Scientist: How does a small helical protein grip a surface where the tiny side chains of alanine and glycine lie among glutamine, phenylalanine, lysine and arginines? That is the problem posed by this site on a DUF1330 domain-containing protein from Bradyrhizobium.

The target sequence is: MTPTSKFARVTSAAVSLGFLALSGLHAQGTASAPAYVVNEVDVTDQAGFATYAKRQGELIDKFGGRFLARGGKAEAVAGTPLPHRITIYIFDSLAKAQAWHDAPEQAELAAIRDKAANFRSFIVEGCSACKPPAS

The starting minibinder, 93 residues long, is: AIPALKAILAELQAEYKKIKDEDDKKLLQAFIDLLKGIIDGLENPGEPGAEKKIEKSAEQMEDLEELARHEGKSVAPLLKEKNDEVVEILANN

Co-folded model of the target and the binder:
């Protein structure tokens, strides 16, 4: 079912310039700093961890998060080497990261995860003035 | 169903011997172990929990394939191909 274009075209175009531009400006002018979630993972049960990763990935998507690093090669540069599997994902704001962390699904996910991995996770608020990460 | 699954198992075990990357090996080993669990459940249908073991193992095999693919692991195409074959075999029996 495809609607004809003639009705949408006329109504939207006539009204949009004044009001949509103002609405877009307000949204852009209030953008928050991003937040990063960093995870250090040592998997002890591959199958159990895969179940966790699938369900946590769905929850991350639900809160608008996206991965920046997902189990890629990690090389120590300085300090005590920690041969961890690293995942990093980003949320649009600290508030969104906190909402994701506080979601009621997290308790069951943590139980699955902790049976399948040694795990350390923390949230880091980003820098509004910093250069954004490349896609 | 069992002979076809055992053929897949033998193929995966041969591929395992060729793999050098540690992450790929761990993922493939876990996949192999789950397939062995499915075969064991089918060979011992009278054992308590056999059907549930088959179902859980098949679900976890799909989860492993998805994880390998999302992480961009070299073994991911093999896991997808064989997971699709296992799912088809189980669905037809």
């Amino acid at each position: 079912m495809t609607p004809t274009s003639k009705f949408a075209r006329v109504t939207s175009a006539a009204v949009s310039l004044g009001f949509l531009a103002l609405s877009g400006l307000h949204a852009q002018g209030t953008a928050s700093a991003p937040a990063y979630v960093v995870n250090e993972v040592d998997v002890t049960d591959q199958a159990g961890f895969a179940t966790y990763a699938k369900r946590q990935g769905e929850l991350i998507d639900k809160f608008g998060g996206r991965f920046l690093a997902r189990g890629g090669k990690a090389e120590a540069v300085a300090g005590t080497p920690l041969p961890h599997r690293i995942t990093i994902y980003i949320f649009d704001s600290l508030a969104k990261a906190q909402a994701w962390h506080d979601a009621p699904e997290q308790a069951e996910l943590a139980a699955i995860r902790d049976k399948a991995a040694n795990f350390r996770s923390f949230i880091v608020e980003g820098c509004s003035a910093c250069k954004p990460p490349a896609s | 169903a069992i002979p076809a699954l055992k053929a897949i198992l033998a193929e995966l075990q041969a591929e395992y011997k060729k793999i050098k990357d540690e992450d790929d090996k761990k993922l493939l080993q876990a996949f192999i172990d789950l397939l062995k669990g499915i075969i064991d459940g089918l060979e011992n249908p009278g054992e308590p929990g056999a059907e549930k073991k088959i179902e859980k193992s098949a679900e976890q095999m799909e989860d492993l394939e998805e994880l390998a693919r999302h992480e961009g692991k070299s073994v991911a195409p093999l896991l997808k191909e064989k997971n699709d074959e296992v799912v088809e075999i189980l669905a037809n029996n």

Colleague: Its second and third helices lie against a target helix running from Gln46 to Lys54, and the far end of the third reaches the target's Arg70 and Arg85. Nothing here is measured in a lab: the structures are computed, and each effect is judged by how a predictive model rates the interface. Every variant is compared with the reference, the best design so far.

Scientist: Take Leu27Val + Glu59Arg. The binder's Leu27 rests against the target's Gln46, while Glu59 has no steady partner.

Colleague: That is a large predicted loss, and the model cannot place the binder with confidence. Valine is shorter and less suited to a helix, and arginine reverses a charge, but either could be responsible. The starting design remains the reference.

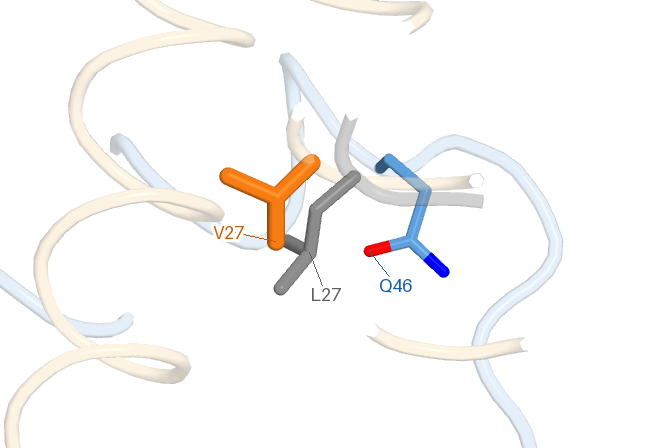
Leu27Val by the target's Gln46, overlaid on the earlier pose, with the old side chain gray, the new one orange and target residues blue. Each close-up shows one of several predicted models, with close polar atoms joined by dashes; the discussion ignores those that don't recur across predictions.

Scientist: What about Leu64Gln + Glu66Val? Leu64 covers the target's Gln46, Ala47 and Ala50, and Glu66 forms a salt bridge with its Lys54.

Colleague: This is a far poorer predicted binder, with no reliable docking. It makes a nonpolar contact polar and removes a charge pair, so there are two plausible causes.

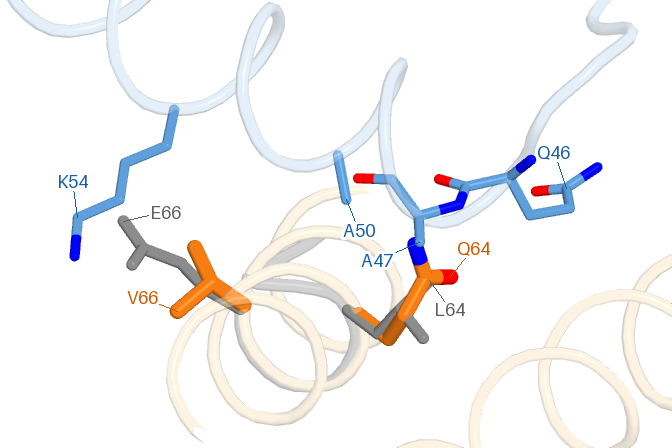
Leu64Gln + Glu66Val overlaid on the earlier pose, with the target's Gln46, Ala47, Ala50 and Lys54.

Scientist: And Leu64Lys alone, at that same spot over the target's alanines?

Colleague: It is predicted to be very harmful, leaving the binding position uncertain. Alanine methyl groups offer nothing to compensate a charge taken out of water, which probably makes lysine a poor fit.

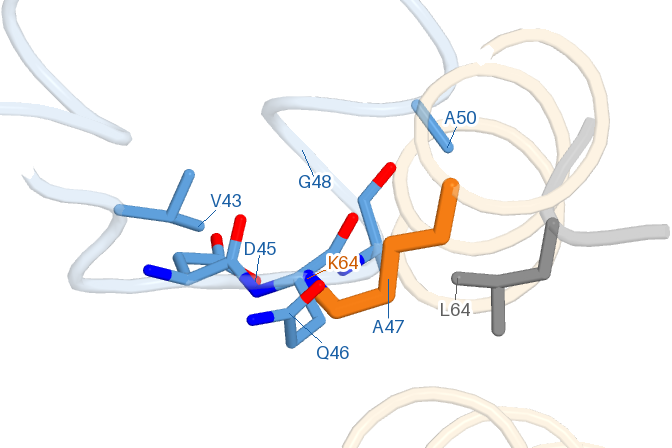
Leu64Lys overlaid on the earlier pose, near the target's Gln46, Ala47 and Ala50.

Scientist: One helical turn back, Gln60 touches the target's Ala47. How does Gln60Phe fare?

Colleague: It comes out far behind in the prediction. Phe60 still touches Ala47, but the binder's Leu64 loses both Ala47 and Ala50. The rigid ring may prop the helices apart, so added nonpolar surface need not mean better packing.

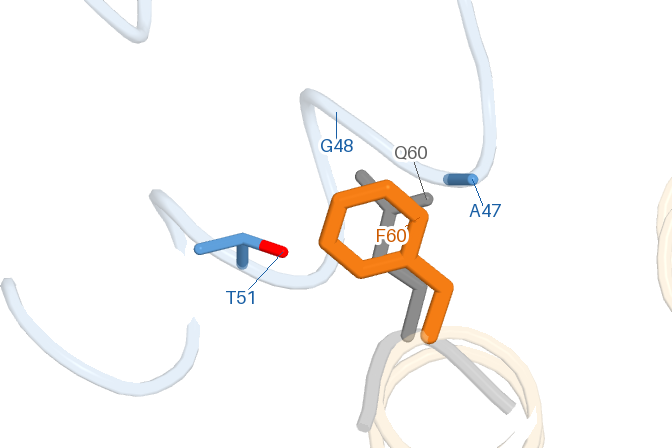
Gln60Phe beside the target's Ala47, Gly48 and Thr51.

Scientist: Next is Leu67Pro + Glu71Asp. Leu67 sits on the target's Ala50, while Glu71 leans on its Arg70 and pairs with its Arg85.

Colleague: The variant is expected to be a much weaker binder, and no dependable complex emerges. Proline lacks the backbone NH that a helix needs, making it the natural suspect, though the shorter aspartate may also fall short of Arg85.

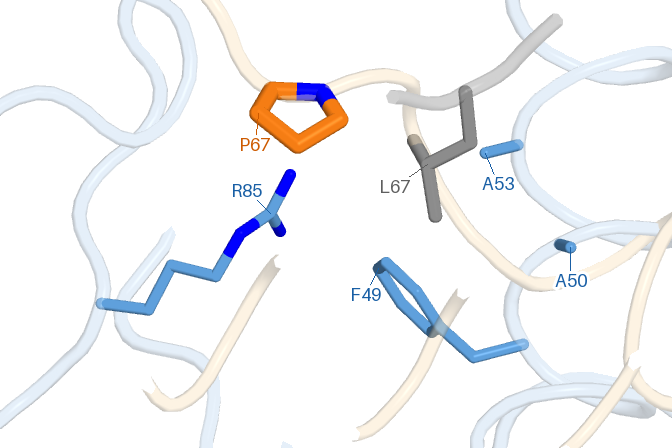
Leu67Pro overlaid on the earlier pose, with the target's Phe49, Ala50, Ala53 and Arg85.

Scientist: The binder's His70 lies against the target's Arg70. What does His70Trp do?

Colleague: It is predicted to be harmless, with no gain, so histidine stays. Tryptophan keeps Arg70 and reaches the target's Ala53 and Lys54, while the binder's Glu71 adds packing on the target's Gly71 and Arg85. There seems to be room for a bigger ring, but little reward.

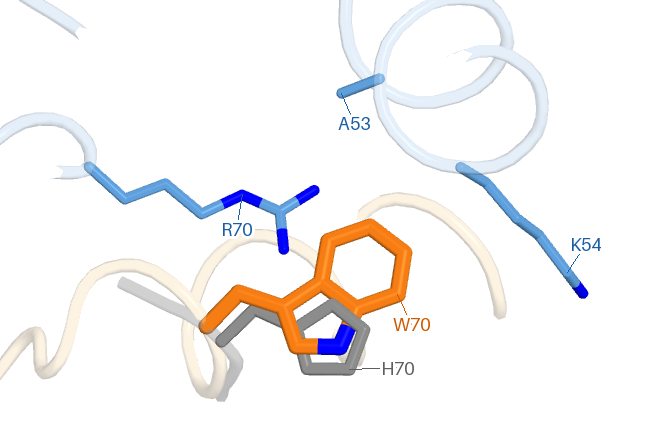
His70Trp with the target's Ala53, Lys54 and Arg70.

Scientist: Consider Leu34Val + Asp63Leu. Leu34 touches the target's Ala47. Asp63 lies over its Ala50 and Thr51, hydrogen bonding to Thr51 and forming a salt bridge with Lys54.

Colleague: The prediction is essentially level, and the reference stands. Val34 only grazes Ala47, Leu63 packs against Ala50, Thr51 and Lys54, and Leu64 slips off Ala50. Aspartate's polar bonds appear dispensable, perhaps because nonpolar packing makes up for them.

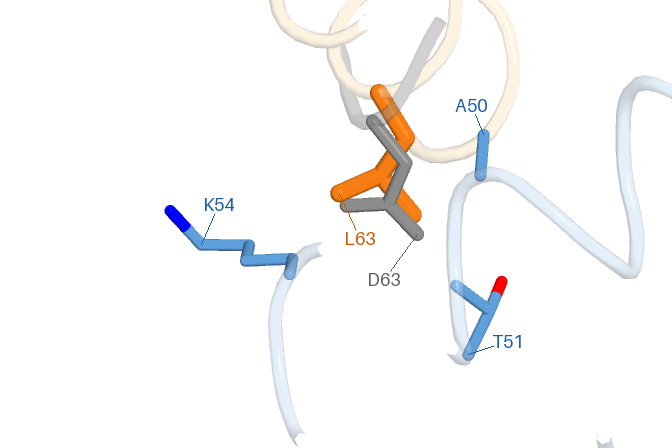
Asp63Leu with the target's Ala50, Thr51 and Lys54.

Scientist: What about Leu64Gln by itself, replacing the leucine on the target's Gln46, Ala47 and Ala50?

Colleague: A large predicted loss follows, with no settled binding position. So this replacement is damaging even with Glu66 intact. Since neutral glutamine fails as lysine does, the likely requirement is a nonpolar side chain over those alanines.

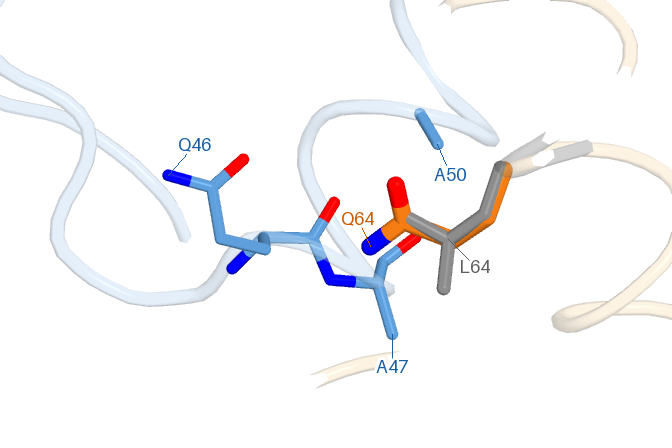
Leu64Gln overlaid on the earlier pose, with the target's Gln46, Ala47 and Ala50.

Scientist: Ile2, in the binder's first helix, makes no steady contact with the target. What happens with Ile2Gln?

Colleague: It is a better predicted binder and becomes the reference. Gln2 makes no steady contact either, so the interface contacts do not explain the gain.

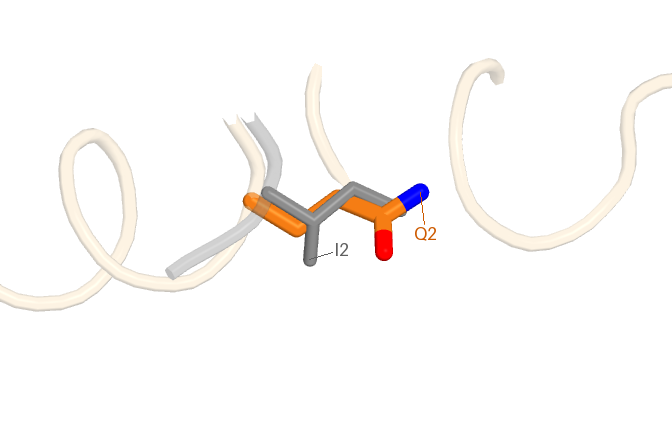
Ile2Gln, with no target residue close enough to draw.

Scientist: On that reference, take Ala30Ile + Leu64Gln. Both old residues touch the target's Gln46, and Leu64 also covers its Ala47 and Ala50.

Colleague: This falls far behind in the prediction, without a trustworthy pose. Gln64 could account for that alone. The larger side chain at 30 does not rescue it, and its own effect is unknown.

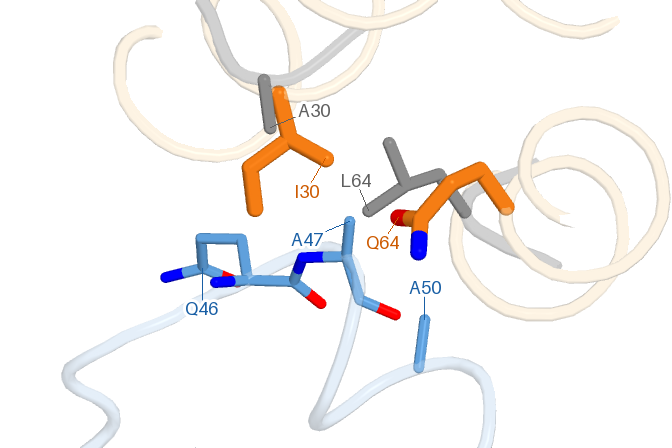
Ala30Ile + Leu64Gln overlaid on the earlier pose, with the target's Gln46, Ala47 and Ala50.

Scientist: How about Leu27Phe + Leu34Tyr? Leu27 now just brushes the target's Gln46, and Leu34 rests on its Ala47.

Colleague: Predicted binding hardly changes, so neither is kept. Phe27 packs against Gln46 and Tyr34 against Ala47. The binder's Asp23 gains a salt bridge to Arg85, and its Lys26 and Gln60 hydrogen bond to the target backbone at Val43 and Ala47. Meanwhile Gln60 stops packing on Ala47 and Asp63 lets go of Thr51, so the gains and losses may cancel.

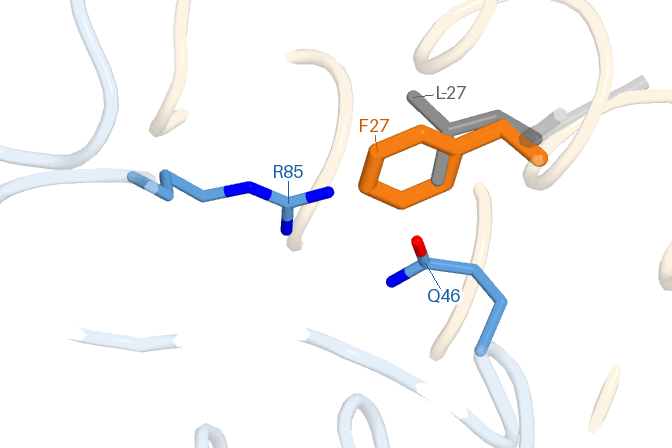
Leu27Phe with the target's Gln46 and Arg85.

Scientist: Now Glu71Trp + Leu79Phe. The binder's Glu71 touches the target's Arg70, Gly71 and Arg85, with a salt bridge to Arg85. Leu79, in the fourth helix, has no steady target contact.

Colleague: The pair is a predicted gain and forms the new reference. Trp71 lies against the target's Val43, Phe49, Gly71 and Arg85, while Phe79 stays off the interface. The binder's Asp23 takes over the salt bridge, Leu67 reaches Phe49, and Gln60 trades its Ala47 contact for a hydrogen bond to Thr51. Glu66 stops packing on Lys54, and Lys73 loses its bond to the target's Gly71 backbone. The broad indole ring plausibly suits this partly nonpolar patch, but its effect is not separated from that of Phe79.

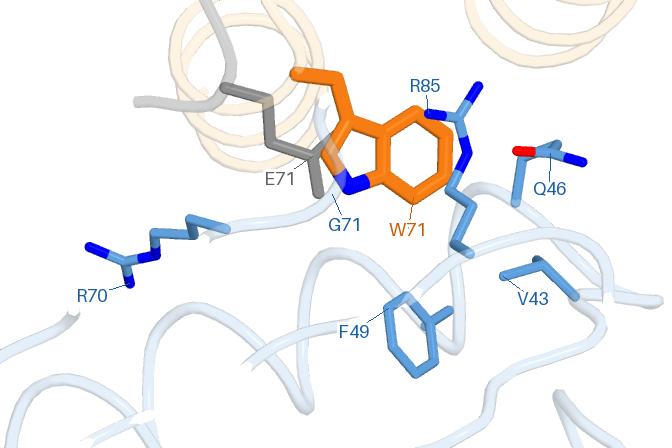
Glu71Trp with the target's Val43, Gln46, Phe49, Arg70, Gly71 and Arg85.

Scientist: What of Glu22Pro + Glu51Asp, two binder positions without steady target contacts?

Colleague: They are predicted to be harmless, and the reference is unchanged. Neither new residue engages the target. Position 22 lies near the start of its helix, where proline is often tolerated.

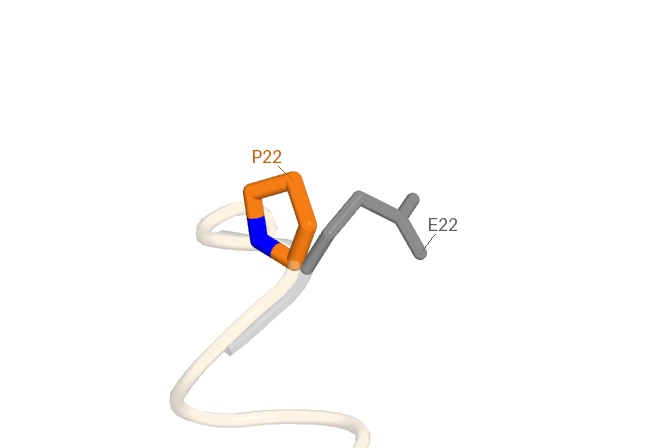
Glu22Pro, with no target residue close enough to draw.

Scientist: And His70Asn, where the binder's histidine lies against the target's Arg70?

Colleague: That is expected to be a far weaker binder. Asn70 scarcely reaches Arg70 and the binder shifts, separating its Lys26 from Gln46, Gln60 from Thr51 and Glu66 from Lys54. Since histidine and tryptophan both serve, an aromatic ring against the arginine may help hold the binder in place.

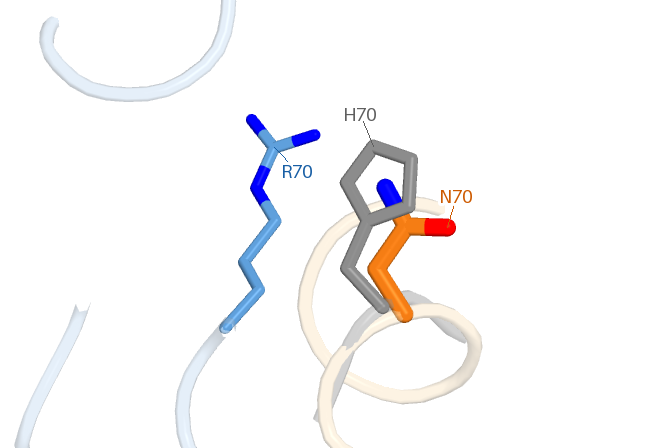
His70Asn with the target's Arg70.

Scientist: Suppose it is His70Asn + Asn83Lys, changing that Arg70 contact along with a binder residue that has no steady partner.

Colleague: Again the predicted loss is large. The binder moves, Asn70 has no steady contact, and Lys83 just skims the target's Leu17. The binder's Lys26, Gln60 and Asp63 lose their hold on Gln46, Thr51 and Lys54, respectively. Lys83 apparently cannot make up for the missing ring.

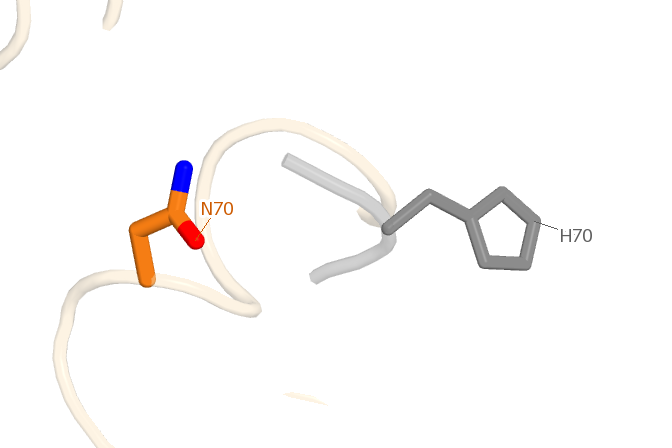
His70Asn, with the old binder overlaid on the new pose and no target residue close enough to draw.

Scientist: Take Lys26Glu + Leu67Phe. Lys26 rests on the target's Gln46, and Leu67 on its Phe49 and Ala50.

Colleague: This is a poorer predicted binder. Glu26 keeps Gln46 and adds a hydrogen bond to it, and Phe67 extends to the target's Ala53 as well. However, Trp71 leaves Val43 and picks up the target's Arg70 and Thr87, and Asp63 loses Lys54. The bigger ring may displace the neighboring tryptophan, though the charge reversal could also matter.

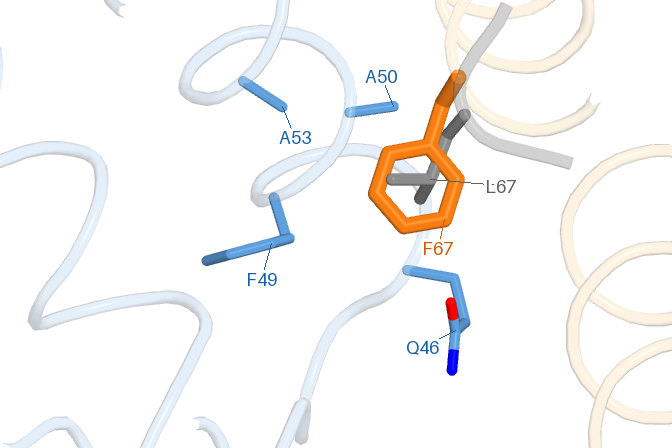
Leu67Phe with the target's Gln46, Phe49, Ala50 and Ala53.

Scientist: What about Leu64Gln + Glu66Ala? Leu64 still covers the target's Gln46, Ala47 and Ala50, and Glu66 pairs with its Lys54.

Colleague: It is predicted to be strongly harmful, and the model finds no convincing placement. Even with Trp71 present, the interface seems to need its nonpolar contact at 64. The cost of losing the salt bridge cannot be separated out.

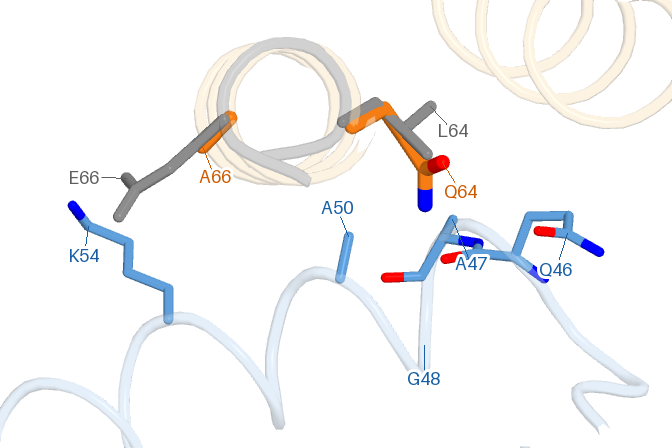
Leu64Gln + Glu66Ala overlaid on the earlier pose, near the target's Gln46, Ala47, Ala50 and Lys54.

Scientist: Then Leu9Ala + Asp63Glu. Leu9 has no steady target contact, while Asp63 touches the target's Ala50 and Lys54.

Colleague: The variant comes out even in the prediction and is not kept. Ala9 stays off the interface, and the longer Glu63 keeps both contacts while reaching Thr51 and hydrogen bonding to it. As with leucine there, position 63 looks permissive.

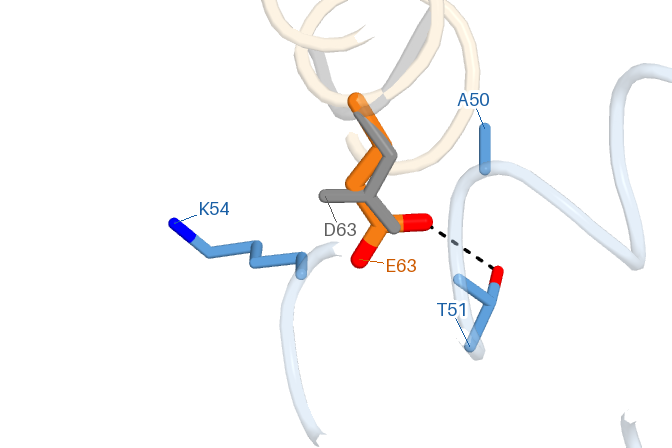
Asp63Glu with the target's Ala50, Thr51 and Lys54.

Scientist: How does Pro45Lys + Lys53Glu do? The binder's Pro45 is in a loop and its Lys53 in the third helix, neither in steady contact with the target.

Colleague: It comes out ahead in the prediction and becomes the reference. Neither new residue engages the target, and the binder's Ala30 loses its contact with Gln46. The contacts offer no explanation, though an effect on the binder's own fold is possible.

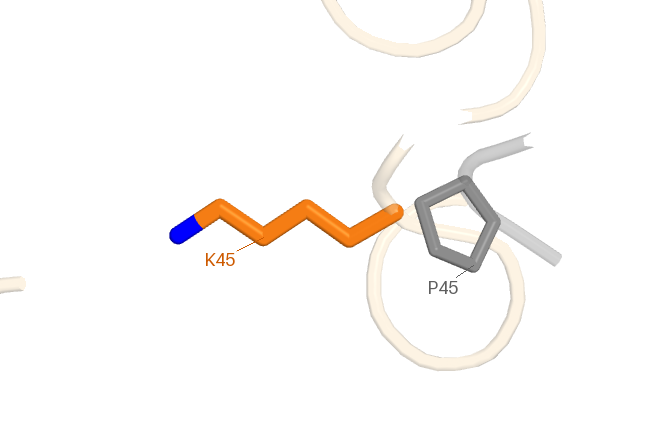
Pro45Lys, with no target residue close enough to draw.

Scientist: Which design is best overall?

Colleague: That one, carrying Ile2Gln + Pro45Lys + Lys53Glu + Glu71Trp + Leu79Phe. It is a far better predicted binder than the start, with a confidently modelled interface, although only Trp71 among those replacements touches the target.

Its sequence is: AQPALKAILAELQAEYKKIKDEDDKKLLQAFIDLLKGIIDGLENKGEPGAEKEIEKSAEQMEDLEELARHWGKSVAPLFKEKNDEVVEILANN

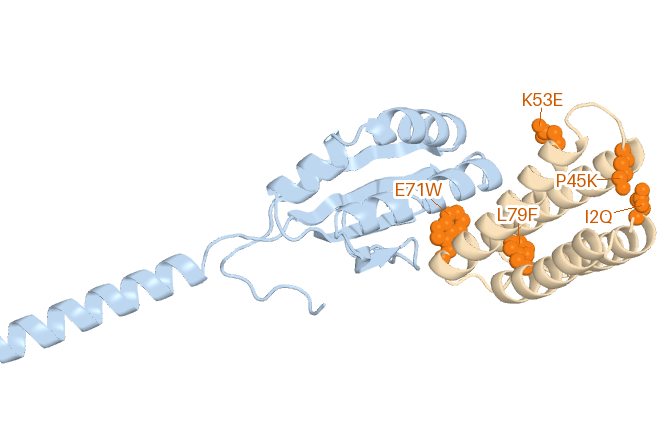
The whole final complex, with the target pale blue, the binder pale orange and side chains that differ from the start as orange spheres.

Scientist: So what does this target want from a binder?

Colleague: The predictions favor a close nonpolar fit along the binder's third helix, with Leu64 over the target's Gln46, Ala47 and Ala50, and Leu67 on its Phe49 and Ala50. They favor an aromatic ring at binder position 70 against Arg70, and probably tryptophan at 71 against Val43, Phe49, Gly71 and Arg85. Around this core, the binder's Lys26 and Leu27 rest on Gln46, Gln60 hydrogen bonds to Thr51, and Asp23 and Glu66 pair with Arg85 and Lys54, though the worth of each salt bridge is untested in isolation. Binder positions 34 and 63 appear to accept varied side chains.

The predictions argue against lysine or glutamine at 64, phenylalanine at 60 and asparagine at 70. Proline or phenylalanine at 67 and valine at 27 are suspect too, although each appears only alongside another replacement. Extra contacts alone bring no reliable predicted gain, so the favored side chains are those that fit without disturbing the packing of their neighbors.